Target, plasmid stabilization protein from Alphaproteobacteria: MNRIVRSALFKRQLLDITASYRERAGTAIALKFVDQIESSIGFIAATPLACAIYTQLEGKDFRKWGLKDFPVSVFFRLDESGTIILEALYAHRMDIGQRLPKDIE

Starting nanobody, numbered sequentially along its chain: EVKLVESGGGLVQPGGSLRLSCAASGSIDNMFFTGWYRQTPGKQRDLVADIGSSGSTQYGDSVKGRFTISRDNTKNTVYLQMNSLKPEDTAVYYCYGLDSNVRLYWGQGTQVTVSS

The two are predicted to dock like this:
């Protein structure tokens, strides 16, 4: 399995989205969300190249993996050492095309 | 190594009270969400209560008005005051904690038995 690194942005987004689910939908849903994030990270770690390329920024492939039961996707890249960098976590209703380049500058 | 340790469980009569504690042992960031689930044999775990870093609380419908969750951030400890206990409150009570990196920790569980 590839080594996983969580960016500061990814960590902040994970915390914010989890808090939002707890406040809007209750703790049980928030914990289900956290469980699916962990499952998704496990899948990404095992088979990163099976995840579709979402876009290319500055010559680097940014890949996307959507959660099974939540409208949220993990955005990540492989660096040259084979390390997986989890760069961002976005809800599907956001304008990800405009946000991702700005958020990772 | 981080562990969550529950204490305060036991046998109590209907109408009685118990106070559960959940303390983190080892090195841990501040708990972001922490609280309690309970499980009766053959059933799924139910939310009892939790408390967020902002102090916001949530309670399961069956315990509202009877249970109070509180937190001591200086001790990384969460307390569950259980009043007016009923036989249906009999369960294994599990502490959980979600740290600032959104890593989930579960305690080993403590038995609460409400019986005459």
């Amino acid at each position: 399995m590839n080594r996983i690194v969580r960016s500061a942005l990814f960590k902040r987004q994970l915390l914010d989205i989890t808090a939002s689910y707890r406040e809007r939908a209750g703790t049980a849903i928030a914990l289900k969300f956290v469980d699916q994030i962990e499952s998704s990270i496990g899948f990404i770690a095992a088979t990163p190249l099976a995840c579709a390329i979402y876009t290319q920024l500055e010559g680097k492939d940014f890949r996307k993996w959507g959660l099974k039961d939540f409208p949220v996707s993990v955005f990540f890249r492989l660096d040259e050492s084979g390390t997986i960098i989890l760069e961002a976590l976005y809800a599907h209703r956001m304008d990800i095309g405009q946000r991702l380049p700005k958020d990772i500058e | 190594e981080v562990k969550l340790v529950e204490s305060g469980g036991g046998l109590v009569q209907p109408g009685g009270s118990l106070r559960l504690s959940c303390a983190a042992s080892g090195s841990i960031d501040n708990m972001f969400f922490t609280g309690w689930y309970r499980q009766t044999p053959g059933k799924q775990r139910d939310l009892v209560a939790d408390i967020g870093s902002s102090g916001s609380t949530q309670y399961g419908d069956s315990v509202k008005g009877r249970f109070t969750i509180s937190r001591d951030n200086t001790k990384n400890t969460v307390y569950l005051q259980m009043n007016s206990l009923k036989p249906e409150d009999t369960a294994v009570y599990y502490c959980y904690g979600l740290d600032s990196n959104v890593r989930l920790y579960w305690g080993q569980g403590t038995q609460v038995t409400v019986s005459s």

All structures and changes in binding described here were computed, and none was checked by experiment.

## Design 1: positions 33, 52 and 96

The starting nanobody, the first template, received p.Phe33Leu, p.Gly52His and p.Tyr96Arg. In CDR1, Phe33 had rested against target Ala19 and Arg22; in CDR2, Gly52 had grazed Arg22; in CDR3, Tyr96 had covered target Leu31. The variant's predicted affinity sank far below the template's.

Leu33 kept only Arg22, His52 made little contact, and Arg96 still met Leu31. Framework Tyr37 and Leu47 lost target Leu31 and Thr27, respectively, and binder Val102 lost target Thr18. Poorer packing probably outweighed a new hydrogen bond from binder Asn101 to target Lys11.

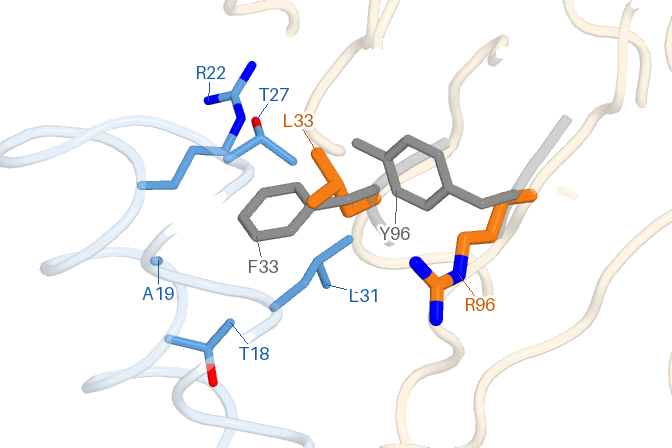
Mutations p.Phe33Leu and p.Tyr96Arg, with old side chains gray, new ones orange, and target Ala19, Arg22 and Leu31 blue. Throughout, dashed lines are the polar contacts of just the one model drawn; the description keeps to bonds found in a majority of the models.

## Design 2: positions 32, 33 and 101

This design combined p.Phe32His, p.Phe33His and p.Asn101Val. The CDR1 phenylalanines had spanned target Leu15, Ala19 and Arg22, while CDR3 Asn101 had brushed target Arg6, Lys11 and Leu14. Against the target, the variant was predicted to perform far worse than the template. No reliable binding geometry emerged; polar histidines may have suited this helical patch poorly.

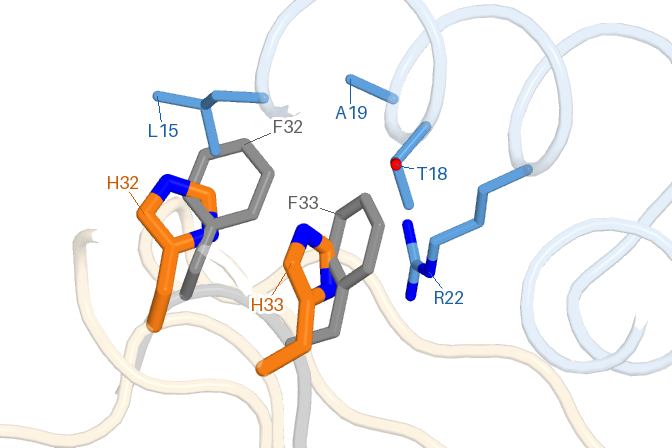
Mutations p.Phe32His and p.Phe33His beside target Leu15, Ala19 and Arg22.

## Design 3: positions 50, 51 and 52

CDR2 received p.Asp50Gly, p.Ile51Tyr and p.Gly52Trp. Asp50 had formed a salt bridge with target Arg22 and a hydrogen bond with target Thr27; the other two had only skimmed Arg22. Once these mutations were made, the modelled interaction was severely undermined. The binder could not be placed confidently, perhaps because glycine could supply neither polar bond.

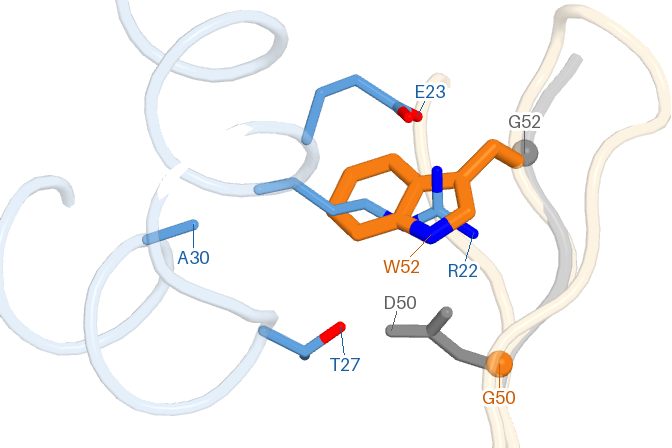
Mutations p.Asp50Gly and p.Gly52Trp, laid onto the template's pose, near target Arg22 and Thr27.

## Design 4: position 98

The mutation p.Leu98Lys replaced a CDR3 leucine that had leaned on target Val34. Relative to the template, predicted binding deteriorated sharply. The new contacts were uncertain, but burying a charge beside valine would probably be costly.

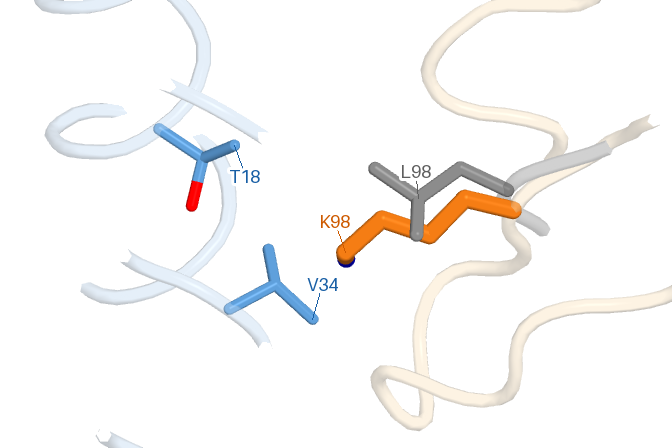
Mutation p.Leu98Lys with target Thr18 and Val34.

## Design 5: position 32

In CDR1, p.Phe32Leu removed a ring that had lain against target Leu15 and Ala19. The variant's computed affinity stayed about level with the template's. Leu32 retained Leu15 and traded Ala19 for target Thr18, suggesting that an aliphatic side chain sufficed. The template kept Phe32.

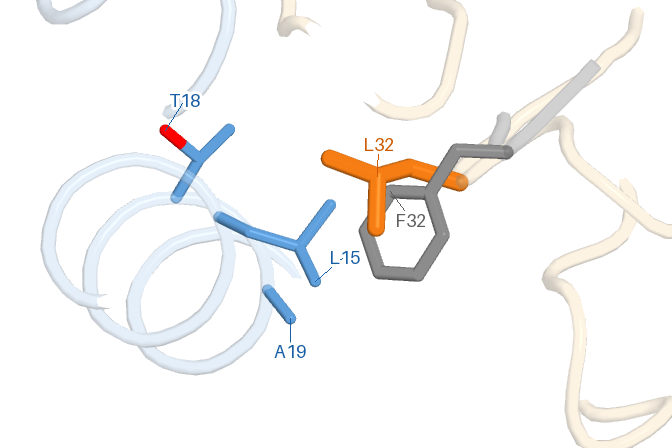
Mutation p.Phe32Leu with target Leu15, Thr18 and Ala19.

## Design 6: position 104

The mutation p.Leu104Tyr enlarged a CDR3 residue that had scarcely reached target Leu31. The variant was predicted to perform worse than the template.

Tyr104 contacted target Leu31 and Val34 and hydrogen-bonded to Asp35. However, binder Gln58 lost its hydrogen bonds to target Thr27, and binder Leu98 left Val34. The larger ring may have won local contacts by shifting the rest of the interface.

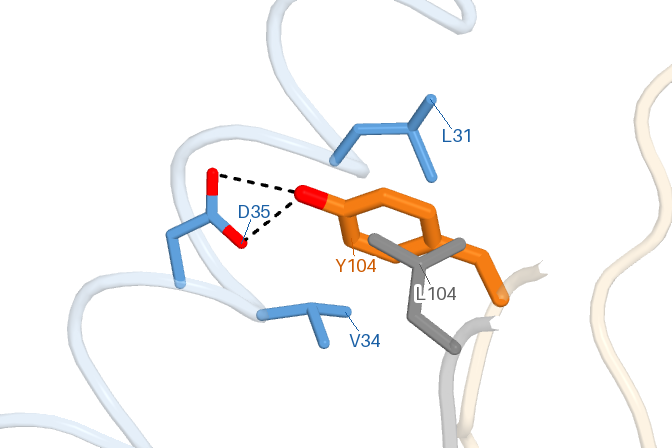
Mutation p.Leu104Tyr with target Leu31, Val34 and Asp35.

## Design 7: positions 50, 58 and 102

Here p.Asp50Glu and p.Gln58Lys accompanied p.Val102Leu. Both CDR2 residues had bonded to target Arg22 and Thr27, and CDR3 Val102 had nestled among target Leu14, Leu15, Thr18 and Val34. With these mutations, the computed interaction was greatly weakened. No dependable pose was found. All three side chains grew, so crowding was plausible, although no single mutation could be blamed.

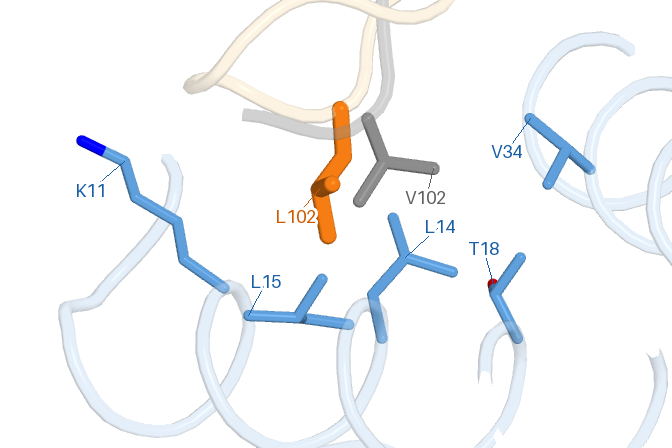
Mutation p.Val102Leu among target Leu14, Leu15, Thr18 and Val34.

## Design 8: position 96

The mutation p.Tyr96Glu put an acid where the CDR3 ring had covered target Leu31. Predicted binding fell far below that of the template. The complex was poorly defined, possibly because a carboxylate favors water over a leucine surface.

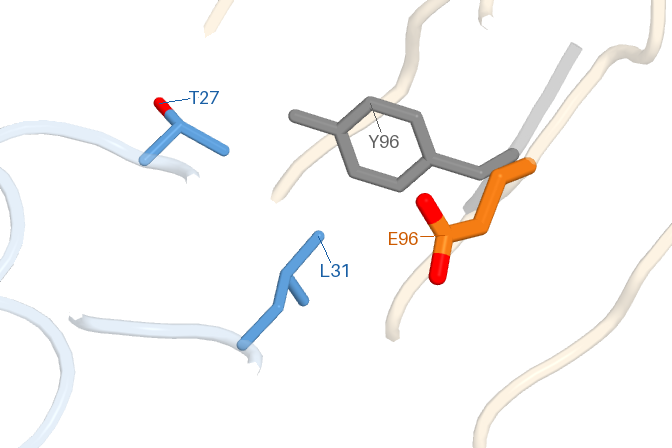
Mutation p.Tyr96Glu with target Thr27 and Leu31.

## Design 9: positions 32, 56 and 96

This design carried p.Phe32Lys, p.Ser56Thr and p.Tyr96Leu. Phe32 had contacted target Leu15 and Ala19, CDR2 Ser56 had hydrogen-bonded to target Arg22, and Tyr96 had met target Leu31. The variant's expected affinity dropped far below the template's. Without a trustworthy structure, lysine on a nonpolar patch remained just one possible cause.

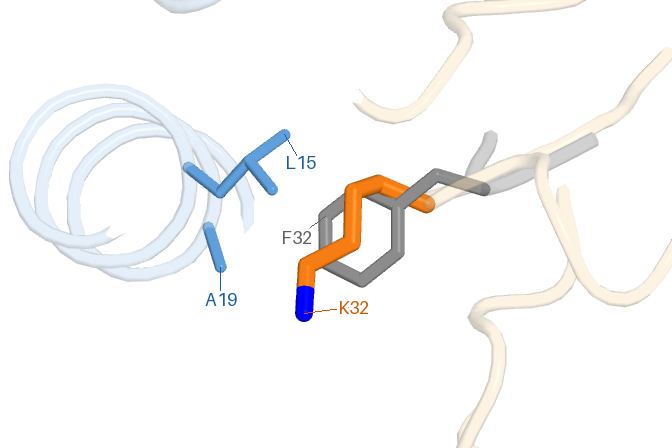
Mutation p.Phe32Lys with target Leu15 and Ala19.

## Design 10: position 50

The single mutation p.Asp50Tyr replaced the acid that had linked target Arg22 and Thr27. Against the target, the variant performed far worse than the template in the prediction. Its placement was unresolved, but a bulky, neutral ring could not have kept the salt bridge, a likely reason for the loss.

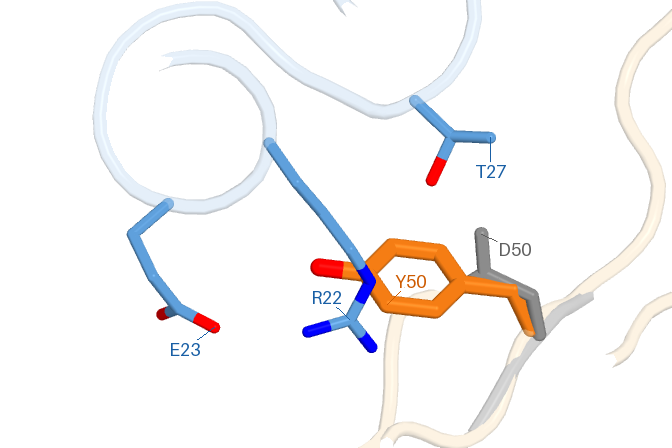
Mutation p.Asp50Tyr, laid onto the template's pose, near target Arg22, Glu23 and Thr27.

## Design 11: position 51

Next, p.Ile51Tyr alone changed a CDR2 residue in marginal contact with target Arg22. The modelled interaction was preserved much as in the template. Tyr51 stayed equally peripheral, suggesting that the loss in design 3 depended on its other mutations. The template kept Ile51.

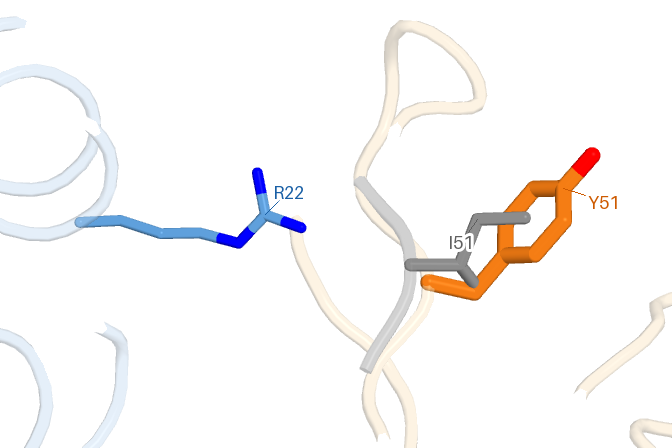
Mutation p.Ile51Tyr with target Arg22.

## Design 12: position 102

The mutation p.Val102Pro altered the CDR3 residue seated among target Leu14, Leu15, Thr18 and Val34. Relative to the template, predicted binding deteriorated. Pro102 reached only the leucines, and binder Gln58 lost a hydrogen bond to target Thr27. Proline's constrained ring probably filled the site less well than branched valine.

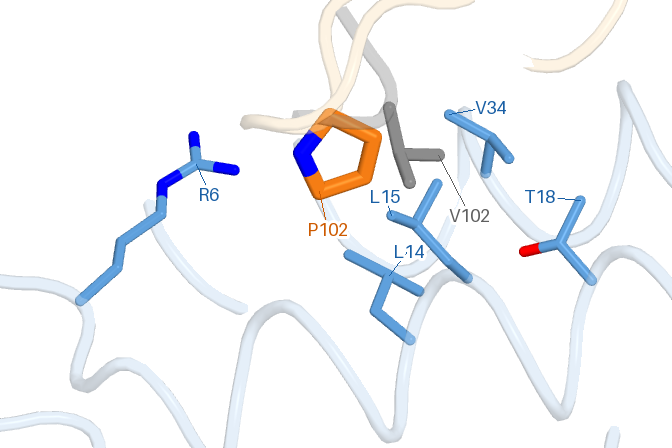
Mutation p.Val102Pro among target Leu14, Leu15, Thr18 and Val34.

## Design 13: positions 50, 96 and 102

This design joined p.Asp50Glu, p.Tyr96Trp and p.Val102Gly. On the target, Asp50 had engaged Arg22 and Thr27, Tyr96 had covered Leu31, and Val102 had filled the site around Leu14 and Val34. The variant's predicted affinity sank far below the template's. No convincing pose emerged; glycine presumably left a gap, but either larger substitution could also have contributed.

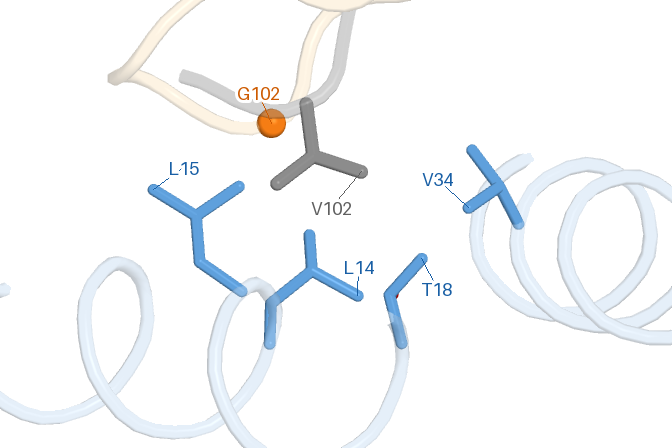
Mutation p.Val102Gly among target Leu14, Leu15, Thr18 and Val34.

## Design 14: position 50

The mutation p.Asp50His exchanged the partner of target Arg22 and Thr27 for an imidazole. The variant was computed to perform far worse than the template. Its contacts could not be assigned reliably. Histidine, like tyrosine, could offer hydrogen bonds, so aspartate's charge or compactness probably mattered.

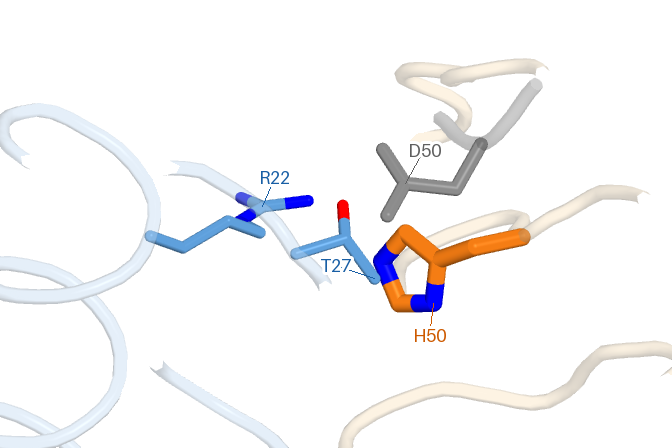
Mutation p.Asp50His with target Arg22 and Thr27.

## Design 15: position 98

The mutation p.Leu98Val shortened the CDR3 side chain that had leaned on target Val34. Once it was made, the predicted interaction was strengthened, and this design became the template.

Val98 itself merely grazed target Leu31, but binder Phe33 now packed against that leucine, and binder Arg103 formed a salt bridge with target Glu38. A smaller, still nonpolar residue may have let its neighbors settle closer.

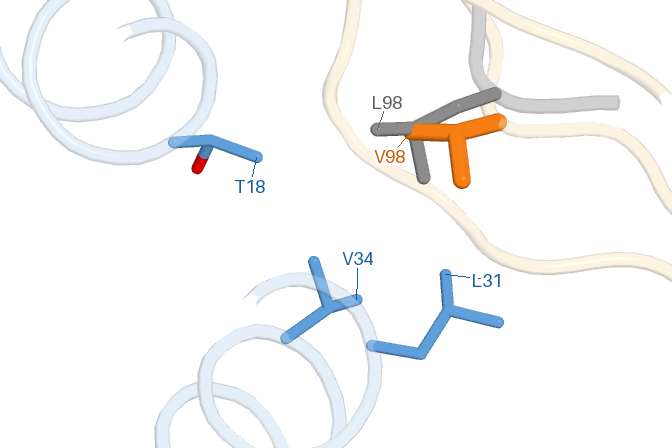
Mutation p.Leu98Val with target Thr18, Leu31 and Val34.

## Design 16: position 58

On the Val98 template, p.Gln58Glu changed a CDR2 amide that had hydrogen-bonded to target Thr27 and to the backbone of both Arg22 and Thr27. Predicted binding improved, and the mutation was carried forward.

Glu58 kept the Thr27 bonds but lost the one to Arg22, and binder Arg103 lost its salt bridge. These contacts did not explain the gain, although longer-range attraction to target Arg22 might have helped.

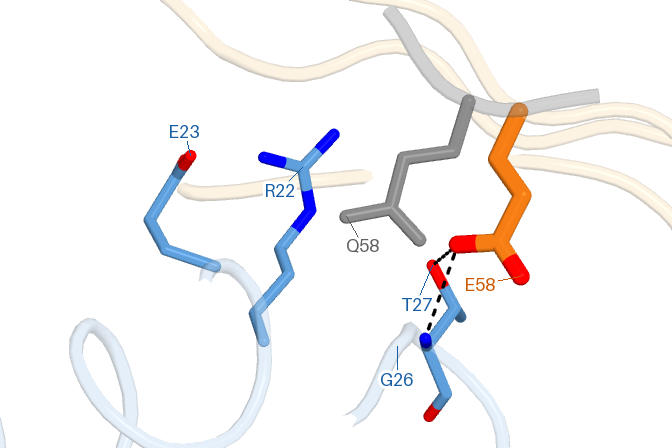
Mutation p.Gln58Glu with target Arg22, Gly26 and Thr27.

## Design 17: position 100

The mutation p.Ser100Thr added a methyl group to a CDR3 residue that had brushed target Leu15. The variant's expected affinity stayed level with the template's. Thr100 made similarly faint contact, probably too little to matter, and was not retained.

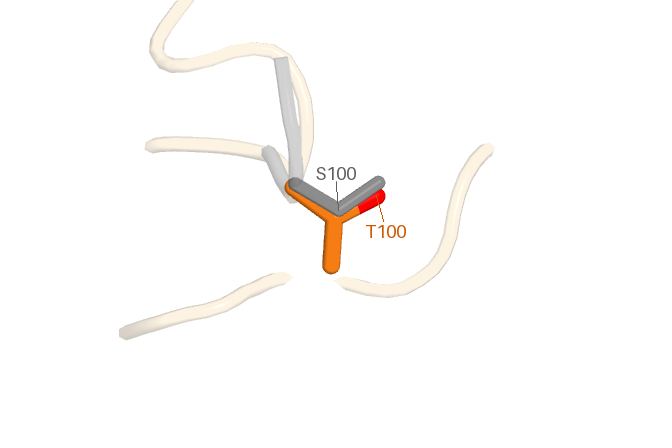
Mutation p.Ser100Thr, with no target residue close enough to be drawn.

## Design 18: position 96

Here p.Tyr96Leu alone replaced the ring lying on target Leu31. The variant was predicted to perform far worse than the template.

Leu96 still touched Leu31, and binder Glu58 gained contact with target Gly26. However, binder Phe33, Leu47 and Asn101 lost their respective contacts with target Thr18, Thr27 and Arg6. Hydrophobicity alone seemed insufficient; tyrosine's shape may have supported the wider interface.

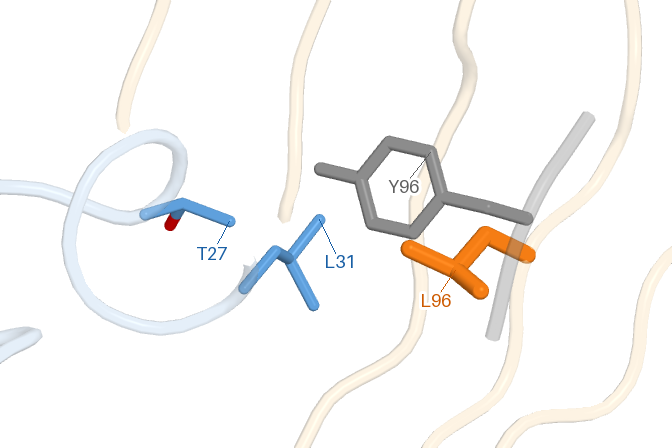
Mutation p.Tyr96Leu with target Thr27 and Leu31.

## Design 19: positions 53, 101 and 103

This design introduced p.Ser53Asp, p.Asn101Asp and p.Arg103Phe. CDR2 Ser53 had made no consistent contact. In CDR3, Asn101 had formed a backbone hydrogen bond with target Arg6, and Arg103 had pressed against that same positive residue. With the three mutations, the modelled interaction was strengthened, and all were kept.

Asp53 still lacked a steady partner, Asp101 preserved the backbone bond, and Phe103 lay against Arg6. Relief of charge repulsion and an added acid near Arg6 were plausible reasons, but no mutation was tested separately.

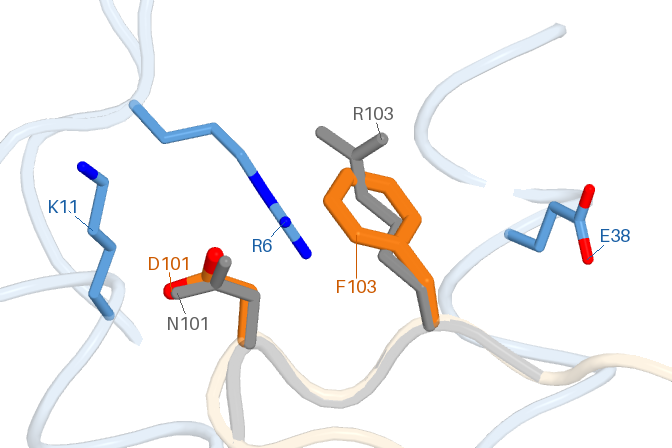
Mutations p.Asn101Asp and p.Arg103Phe with target Arg6, Lys11 and Glu38.

## What the predictions favored

Design 19 was the best overall and was predicted to bind far better than the starting nanobody. It carried p.Ser53Asp, p.Gln58Glu, p.Leu98Val, p.Asn101Asp and p.Arg103Phe.

Final sequence: EVKLVESGGGLVQPGGSLRLSCAASGSIDNMFFTGWYRQTPGKQRDLVADIGDSGSTEYGDSVKGRFTISRDNTKNTVYLQMNSLKPEDTAVYYCYGVDSDVFLYWGQGTQVTVSS

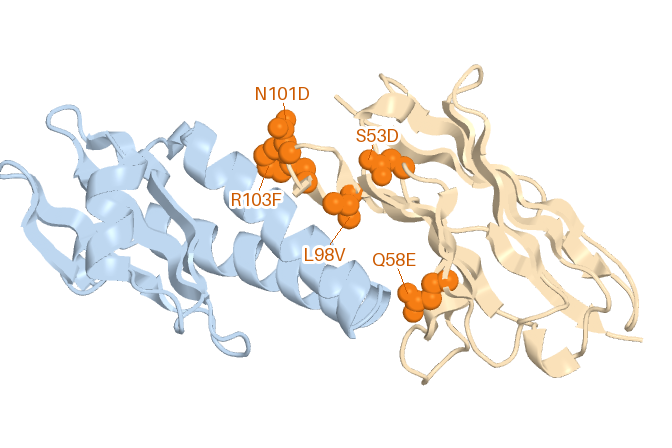
The whole final complex, with the target pale blue, the binder pale orange and the mutated side chains as orange spheres.

The predictions favored closely fitted nonpolar side chains against the target's helices. Binder Val102 sat among target Leu14, Leu15, Thr18 and Val34, while binder Phe33, Tyr37, Tyr96 and Leu104 gathered around target Leu31. Binder position 32 accepted phenylalanine or leucine, position 96 did best with tyrosine, and position 98 preferred valine to leucine.

Around target Arg22 and Thr27, they favored a polar CDR2 network of Asp50, Ser56 and Glu58. Near target Arg6, binder Asp101 and Phe103 were favored as part of a combined change.

The changes to avoid were replacing Asp50 or Tyr96, putting lysine at position 98 or proline at 102, and enlarging Leu104 to tyrosine, whose extra contacts came with losses elsewhere.